# A minibinder on the strand and helix of an HPF/RaiA protein

The binder covers a surface made of the target's first β-strand and the helix beside it. The target is an HPF/RaiA family ribosome-associated protein from Planctomycetia, and the binder has 88 residues. All structures and binding outcomes here come from computation, not measurement.

Target sequence: MMWTLKRGRGCAGADLVEHVDRRLHFALARFSARIARVTVFLDDVNGPRGGVDKVCRIVVRLRNGGDVVATVEDVDWVAAVDRATTRIGHSVGREVARTRTVRGGPWDIRGADVGGAAGRR

Starting binder: DEVYPINENTRITFLDEARSPDFGGATRLFALEIDGEEYRMYVRRESENTYRIFIESDDVVHAFSVEADDLEEALRRAAEVFEAILAQ

Predicted complex (target, then binder):
């Protein structure tokens, strides 16, 4: 899964980038066929003032054209990423499920109570 | 001394090996030079035939995987992918 990070003020080094990568995989890998692009924005909006000011925003563009967004603020970069990736995973899951209800799932046989699967792929 | 010439305008030089405490694996750092511009590139083996690539350009990082049987092939394919990203 390809993703892009855009870093703002005070953004972290390589260790955080690898953490974002792992967290995004955990949250989104099962939807990778439906995802066109992932963009992560990290910014420290208060900077020298401190406080709750690390912002992680994740935008997922789906191949059907929809965008799914999560934004989290925290005092800690890792916590902001963890919470944002968890939230985006749930939001993408809901959007994917919504668009799949028209098809009835990967195996749909017209039986009332369904037997085995046909057309497995 | 570990230089990987990709073509006349593109070469990759090994810089260092970094360990990420969060991921437990070794990540190798390279300088990727394309047409006189230098980019920081991190490479980690993801599986027997897959490598994870992170390329830093100013305030942007691009992350993707390439299929490759060894490091040199992974570096060549990473350069190709990144050139396509730059062309967008």
């Amino acid at each position: 899964m390809m993703w892009t990070l855009k870093r703002g003020r005070g953004c972290a080094g390589a260790d955080l980038v690898e953490h974002v990568d792992r967290r995004l995989h955990f949250a989104l890998a099962r939807f990778s066929a439906r995802i066109a692009r992932v963009t992560v924005f990290l910014d420290d909006v208060n900077g020298p003032r401190g406080g709750v000011d690390k912002v992680c925003r994740i935008v997922v563009r789906l191949r059907n054209g929809g965008d799914v967004v999560a934004t989290v603020e925290d005092v800690d970069w890792v916590a902001a990423v963890d919470r944002a990736t968890t939230r985006i995973g749930h939001s993408v899951g809901r959007e994917v499920a919504r668009t799949r209800t028209v098809r009835g799932g990967p195996w749909d046989i017209r039986g009332a109570d369904v037997g085995g699967a046909a057309g497995r792929r | 001394d570990e230089v990987y010439p990709i073509n006349e305008n593109t070469r990759i030089t090994f810089l260092d090996e970094a360990r990420s405490p969060d991921f437990g694996g070794a990540t190798r750092l390279f300088a990727l030079e394309i047409d006189g511009e230098e980019y920081r590139m991190y490479v980690r083996r993801e599986s027997e035939n897959t490598y994870r690539i992170f390329i830093e350009s100013d305030d942007v990082v691009h992350a993707f995987s390439v299929e490759a049987d060894d490091l040199e092939e992974a570096l060549r394919r990473a350069a190709e992918v990144f050139e396509a990203i730059l062309a967008q």

In the starting model, the binder's sixth strand pairs with the target's strand, while binder F23, R44, R52 and F54 face the helix. Each trial makes replacements in the parent, the best binder so far, and is judged against it.

## The paired strands and the neighbouring helix

Problem 1. Does R52H/A63L weaken or strengthen the binder's predicted grip?

Solution. It weakens it greatly. In the parent, R52 forms a salt bridge with target D21 and a hydrogen bond to the backbone of target M1, while A63 pairs with target W3 through the backbone and rests against it. The variant cannot be placed reliably. Histidine is shorter than arginine and mostly uncharged, and leucine may crowd W3, but this trial cannot separate their effects.

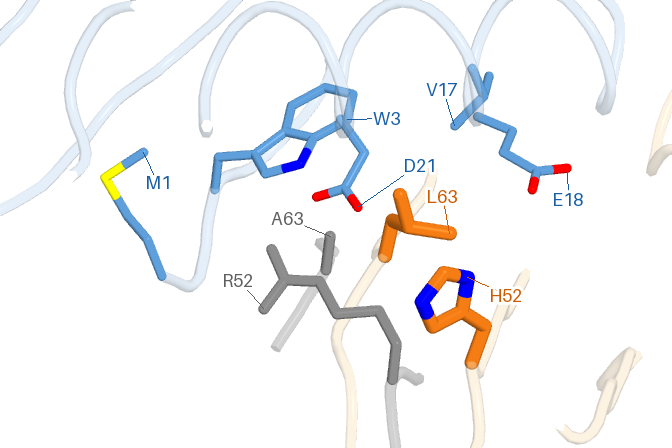
R52H/A63L near target M1, W3, V17, E18 and D21, with old side chains gray, new ones orange and target residues blue. Only one of the repeated predictions is pictured each time, with dashes for its possible hydrogen bonds; the text goes by what most predictions agree on, which may be fewer bonds.

Problem 2. What is the predicted effect of R44K on binding?

Solution. Neutral, so the parent stays. R44 forms a salt bridge with target D21, whereas lysine keeps the charge but finds no lasting partner. That bridge seems dispensable, perhaps because binder R52 also serves D21.

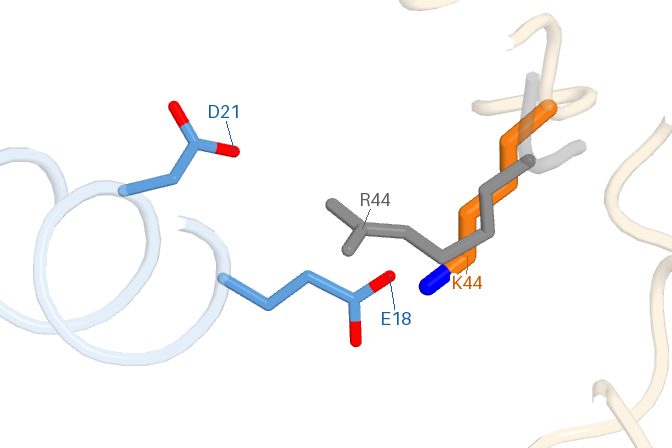
R44K with target E18 and D21.

Problem 3. Suppose V61M is swapped in. Is that an upgrade for modelled binding?

Solution. No, more of a wash, and it is not kept. Like valine, methionine at this strand position bonds to the backbone of target L5 and touches target L5 and V17. Binder F23 gains contact with V17, while R44 loses its bridge to target D21 and H62 its hydrogen bond to target T4. A flexible hydrophobic chain apparently fits without adding much.

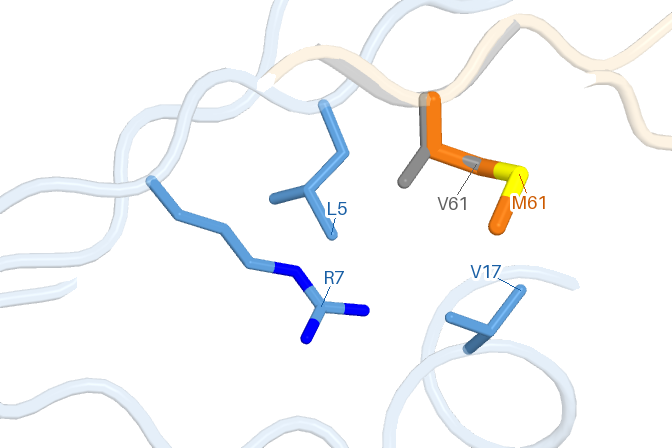
V61M with target L5, R7 and V17.

Problem 4. Might R52M be expected to bind more poorly?

Solution. Yes, far poorer binding is expected. Methionine is long but uncharged, so it cannot reproduce arginine's bridge to target D21 or its hydrogen bond to target M1. No dependable arrangement of the complex emerges, which suggests that length alone is insufficient here.

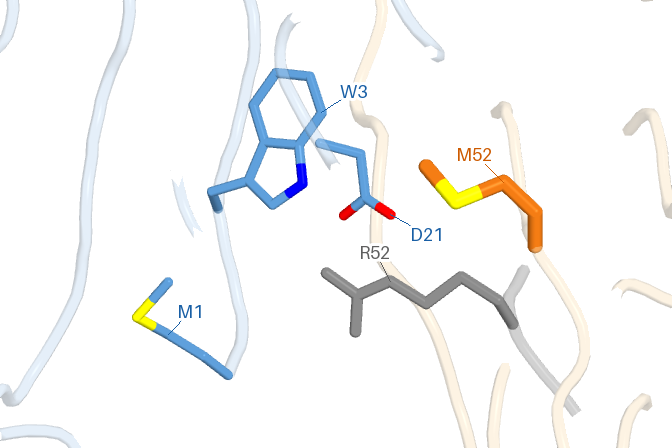
R52M with target M1, W3 and D21.

Problem 5. Does F23K/V61M enhance predicted binding?

Solution. No, it reduces it sharply. The parent's F23, in a loop, lies against target E18, and V61 against target L5 and V17; the variant's placement is uncertain. Since V61M alone is neutral, suspicion falls on F23K or the combination. Lysine could in principle pair with E18, but may be a poor substitute for a nonpolar ring.

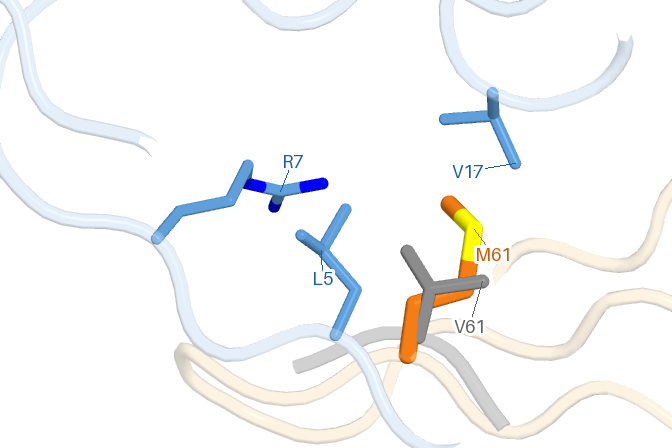
V61M with target L5, R7 and V17.

## The acidic face of the helix

Problem 6. Is the modelled grip weaker or stronger with F23Y?

Solution. Neither, it is essentially unchanged, and the parent stays. Phenylalanine leans on target E18, while tyrosine only grazes target E18 and D21. The added hydroxyl brings no evident benefit, and close contact here seems optional.

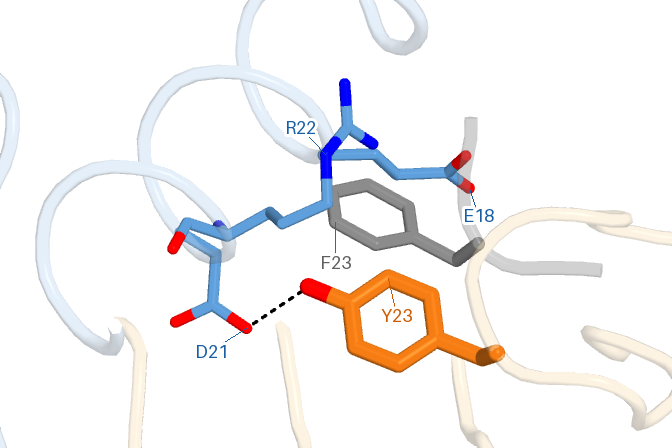
F23Y with target E18, D21 and R22, the old binder laid onto the new pose.

Problem 7. What is the effect of R52D on computed binding?

Solution. Negative. Aspartate replaces the arginine that engages target D21 and M1, and the model no longer settles on a trustworthy complex. A negative charge facing D21 is a plausible cause, though the contacts do not explain why the loss is smaller than with methionine.

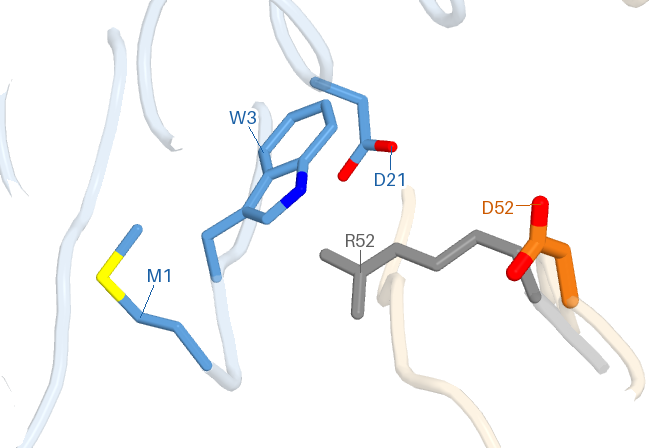
R52D with target M1, W3 and D21.

Problem 8. Would swapping in R44S be a predicted upgrade?

Solution. No, it is about even and is not carried forward. Serine gives up the bridge to target D21 and makes no persistent contact, and binder V61 loses touch with target V17. Together with R44K, this suggests that position 44 needs neither length nor charge.

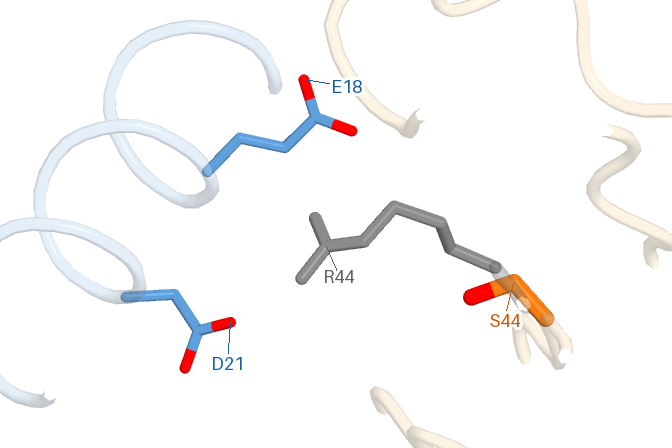
R44S with target E18 and D21.

## Around target W3 and D21

Problem 9. Should A63G be expected to bind more poorly?

Solution. No, it should bind better, and it becomes the parent. Glycine keeps the backbone hydrogen bond to target W3 but gives up alanine's side-chain contact. Binder F54 and V61 now reach W3, and H62 settles against target T4, although R52 loses its bond to target M1 and V61 its side-chain contact with target L5. Glycine is usually unfavorable in a strand, but removing the methyl group may let the large tryptophan nestle among its neighbours.

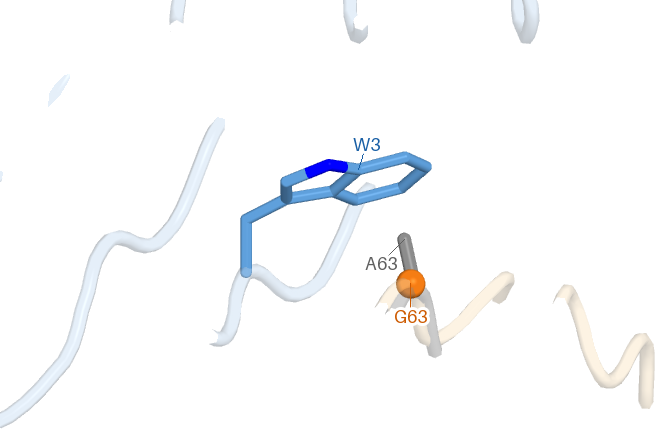
A63G with target W3.

Problem 10. Does R52K enhance binding in the model?

Solution. Yes, it does, and it joins A63G in the parent. Arginine now offers only the salt bridge to target D21; lysine keeps that bridge and also lies against D21. Binder F23 gains contact with target E18, while R44 releases D21. Histidine, methionine and aspartate all lack a reliable positive charge, so charge is probably the requirement, with the slimmer lysine fitting more closely.

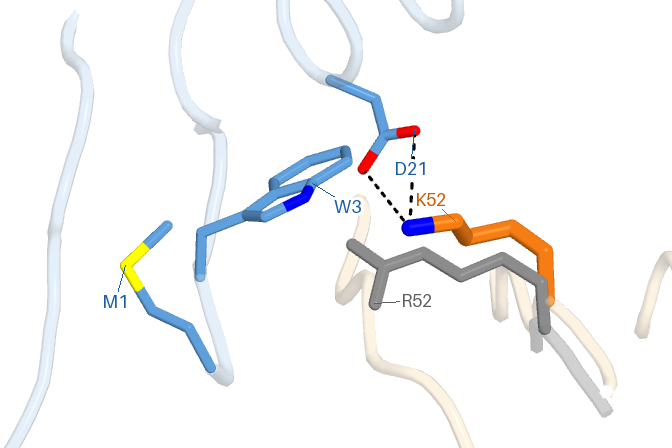
R52K with target M1, W3 and D21.

Problem 11. Does V61L loosen or tighten the predicted hold on the target?

Solution. It loosens it drastically. Valine touches target W3 and V17 and bonds to the backbone of target L5. Leucine keeps all this and adds side-chain contact with L5, so the contacts do not explain the loss. Valine's β-branched shape may suit this strand better; methionine is tolerated in trial 3, but in a parent that still has A63.

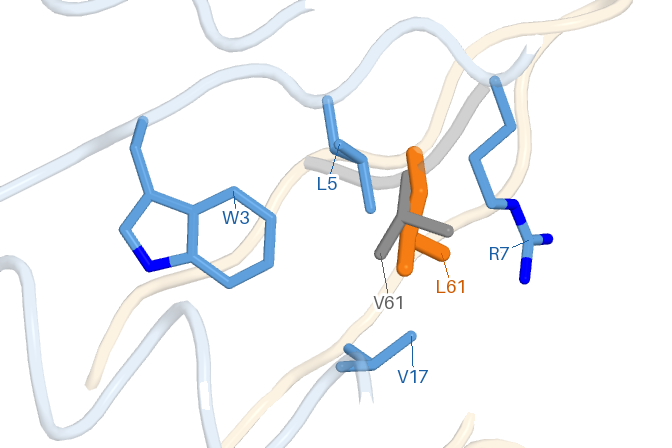
V61L with target W3, L5, R7 and V17.

## The rim of the interface

Problem 12. How does E56R affect predicted binding?

Solution. Neutral, and the parent stays. E56, on the fifth strand, forms a salt bridge with target R7. Arginine instead puts like charges together there, but bridges to target D15. Binder Q88 also gains a hydrogen bond to target R37, and binder D22 is no longer close to the like-charged D15. The gains and losses plausibly cancel.

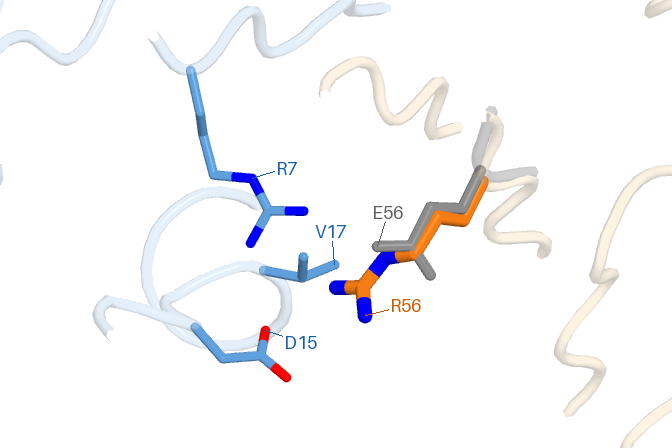
E56R with target R7, D15 and V17.

Problem 13. Suppose A26G is introduced. Is that an upgrade in the model?

Solution. No, it makes little difference and is not retained. Neither residue at this third-strand position holds on to the target, though binder F23 gains contact with target V17. Unlike at position 63, there is no target side chain nearby to use the freed space.

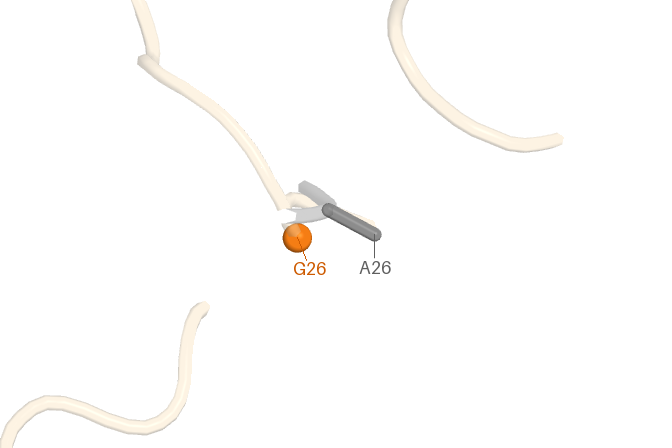
A26G, with no target residue close enough to be drawn.

Problem 14. Might F64M be expected to bind less well?

Solution. Yes, poorer binding is expected. Both side chains touch target M2 from the sixth strand, but binder F54 loses its contact with target E18. A rigid aromatic ring may give M2 a better platform than a flexible chain does.

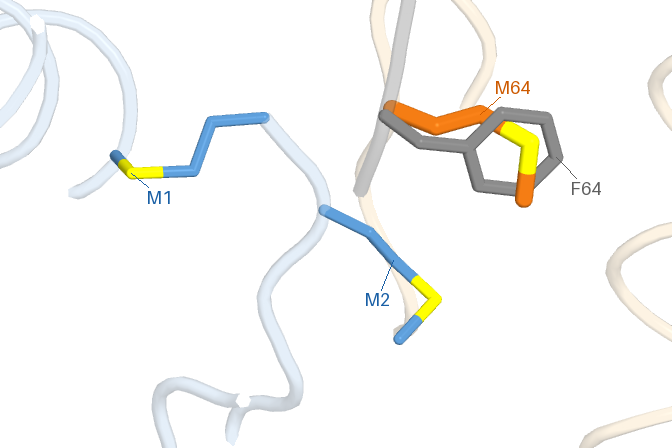
F64M with target M1 and M2.

## The hydrophobic centre and flanking loops

Problem 15. Does F54D enhance computed binding?

Solution. No, it reduces it severely. From the fifth strand, F54 spans target W3, V17, E18 and D21, covering both strand and helix. With aspartate, no credible docking is found. It probably both empties the hydrophobic centre and sets a negative charge beside two acidic residues.

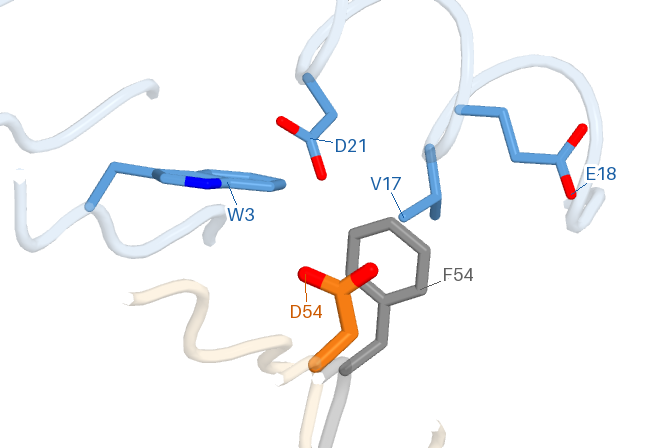
F54D with target W3, V17, E18 and D21.

Problem 16. Does V61A weaken or strengthen the expected grip?

Solution. It weakens it. Alanine keeps the backbone bond to target L5 and touches that residue, but loses valine's contacts with target W3 and V17. It seems too small to fill the space. Leucine fares worse still, so shape presumably matters as well as size.

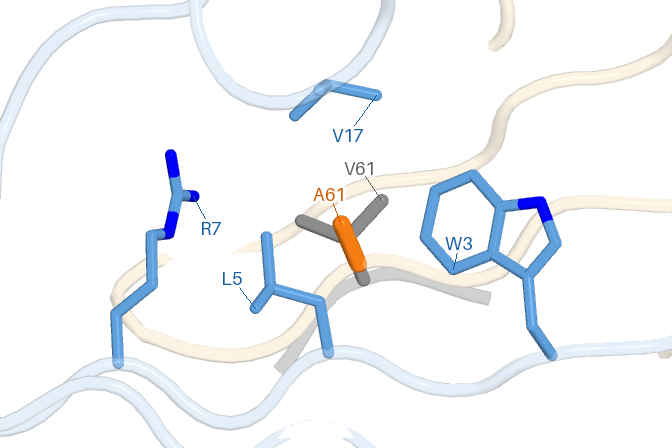
V61A with target W3, L5, R7 and V17.

Problem 17. What is the predicted effect of F23M?

Solution. Neutral, so phenylalanine stays. Methionine only brushes target E18, where the ring makes fuller contact. As with tyrosine, a large uncharged side chain appears sufficient in this loop.

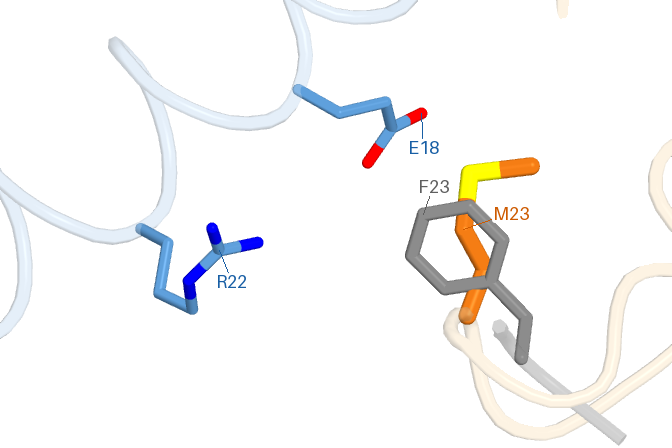
F23M with target E18 and R22.

Problem 18. Would swapping in G24K/D59N be an upgrade for predicted binding?

Solution. Yes, an upgrade, and both replacements are kept. Loop position 24 makes no sustained target contact as glycine or lysine. In the loop before the sixth strand, N59 keeps aspartate's backbone hydrogen bond to target R7 and also rests against R7. That closer fit may help, as may a less negative binder near the acidic helix, but neither replacement is tested alone.

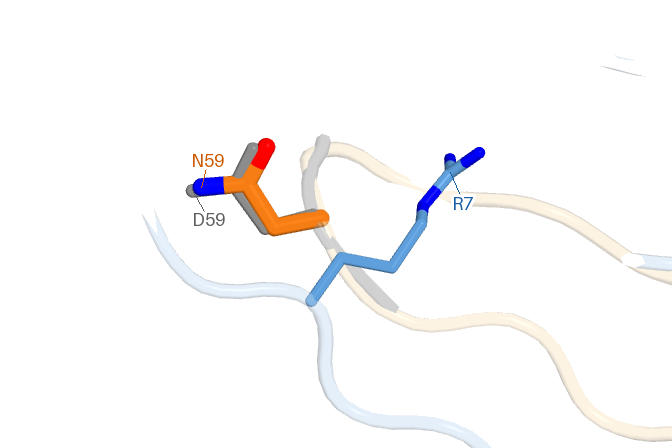
D59N with target R7.

## What the target asks of a binder

The best design is G24K/R52K/D59N/A63G. It is predicted to bind far better than the start, and its interface is modelled with confidence.

Final binder: DEVYPINENTRITFLDEARSPDFKGATRLFALEIDGEEYRMYVRRESENTYKIFIESDNVVHGFSVEADDLEEALRRAAEVFEAILAQ

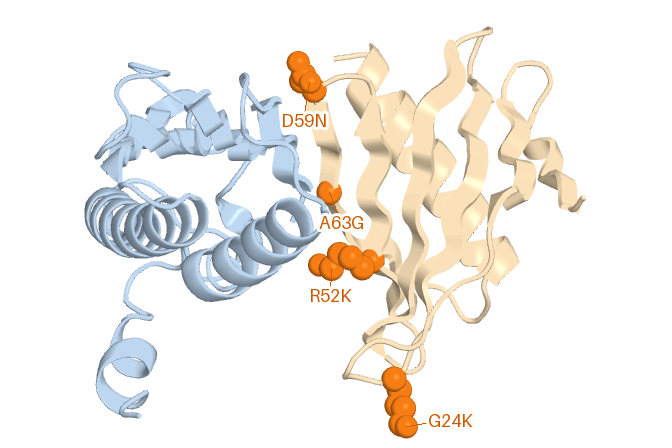
The final complex, with the target pale blue, the binder pale orange and side chains that differ from the start as orange spheres.

The predictions favor a binder that pairs with the target's strand, with binder G63, V61 and N59 bonding to the backbones of target W3, L5 and R7. Glycine at 63 appears to leave room for W3, which binder F54 and V61 cover along with target V17. An aromatic ring at 64 is favored against target M2, which binder I85 also touches. Binder position 52 needs a positive charge for target D21, preferably lysine.

The periphery is more forgiving. Binder R44 ends up bridging to target E18, yet its earlier replacements are neutral. Position 56 accepts either charge, and position 23 accepts the large uncharged residues tried.

The predictions argue against a neutral or acidic residue at 52, aspartate at 54, leucine or alanine at 61, and methionine at 64. They also give reason for caution with lysine at 23 and leucine at 63, though each is tried only in combination.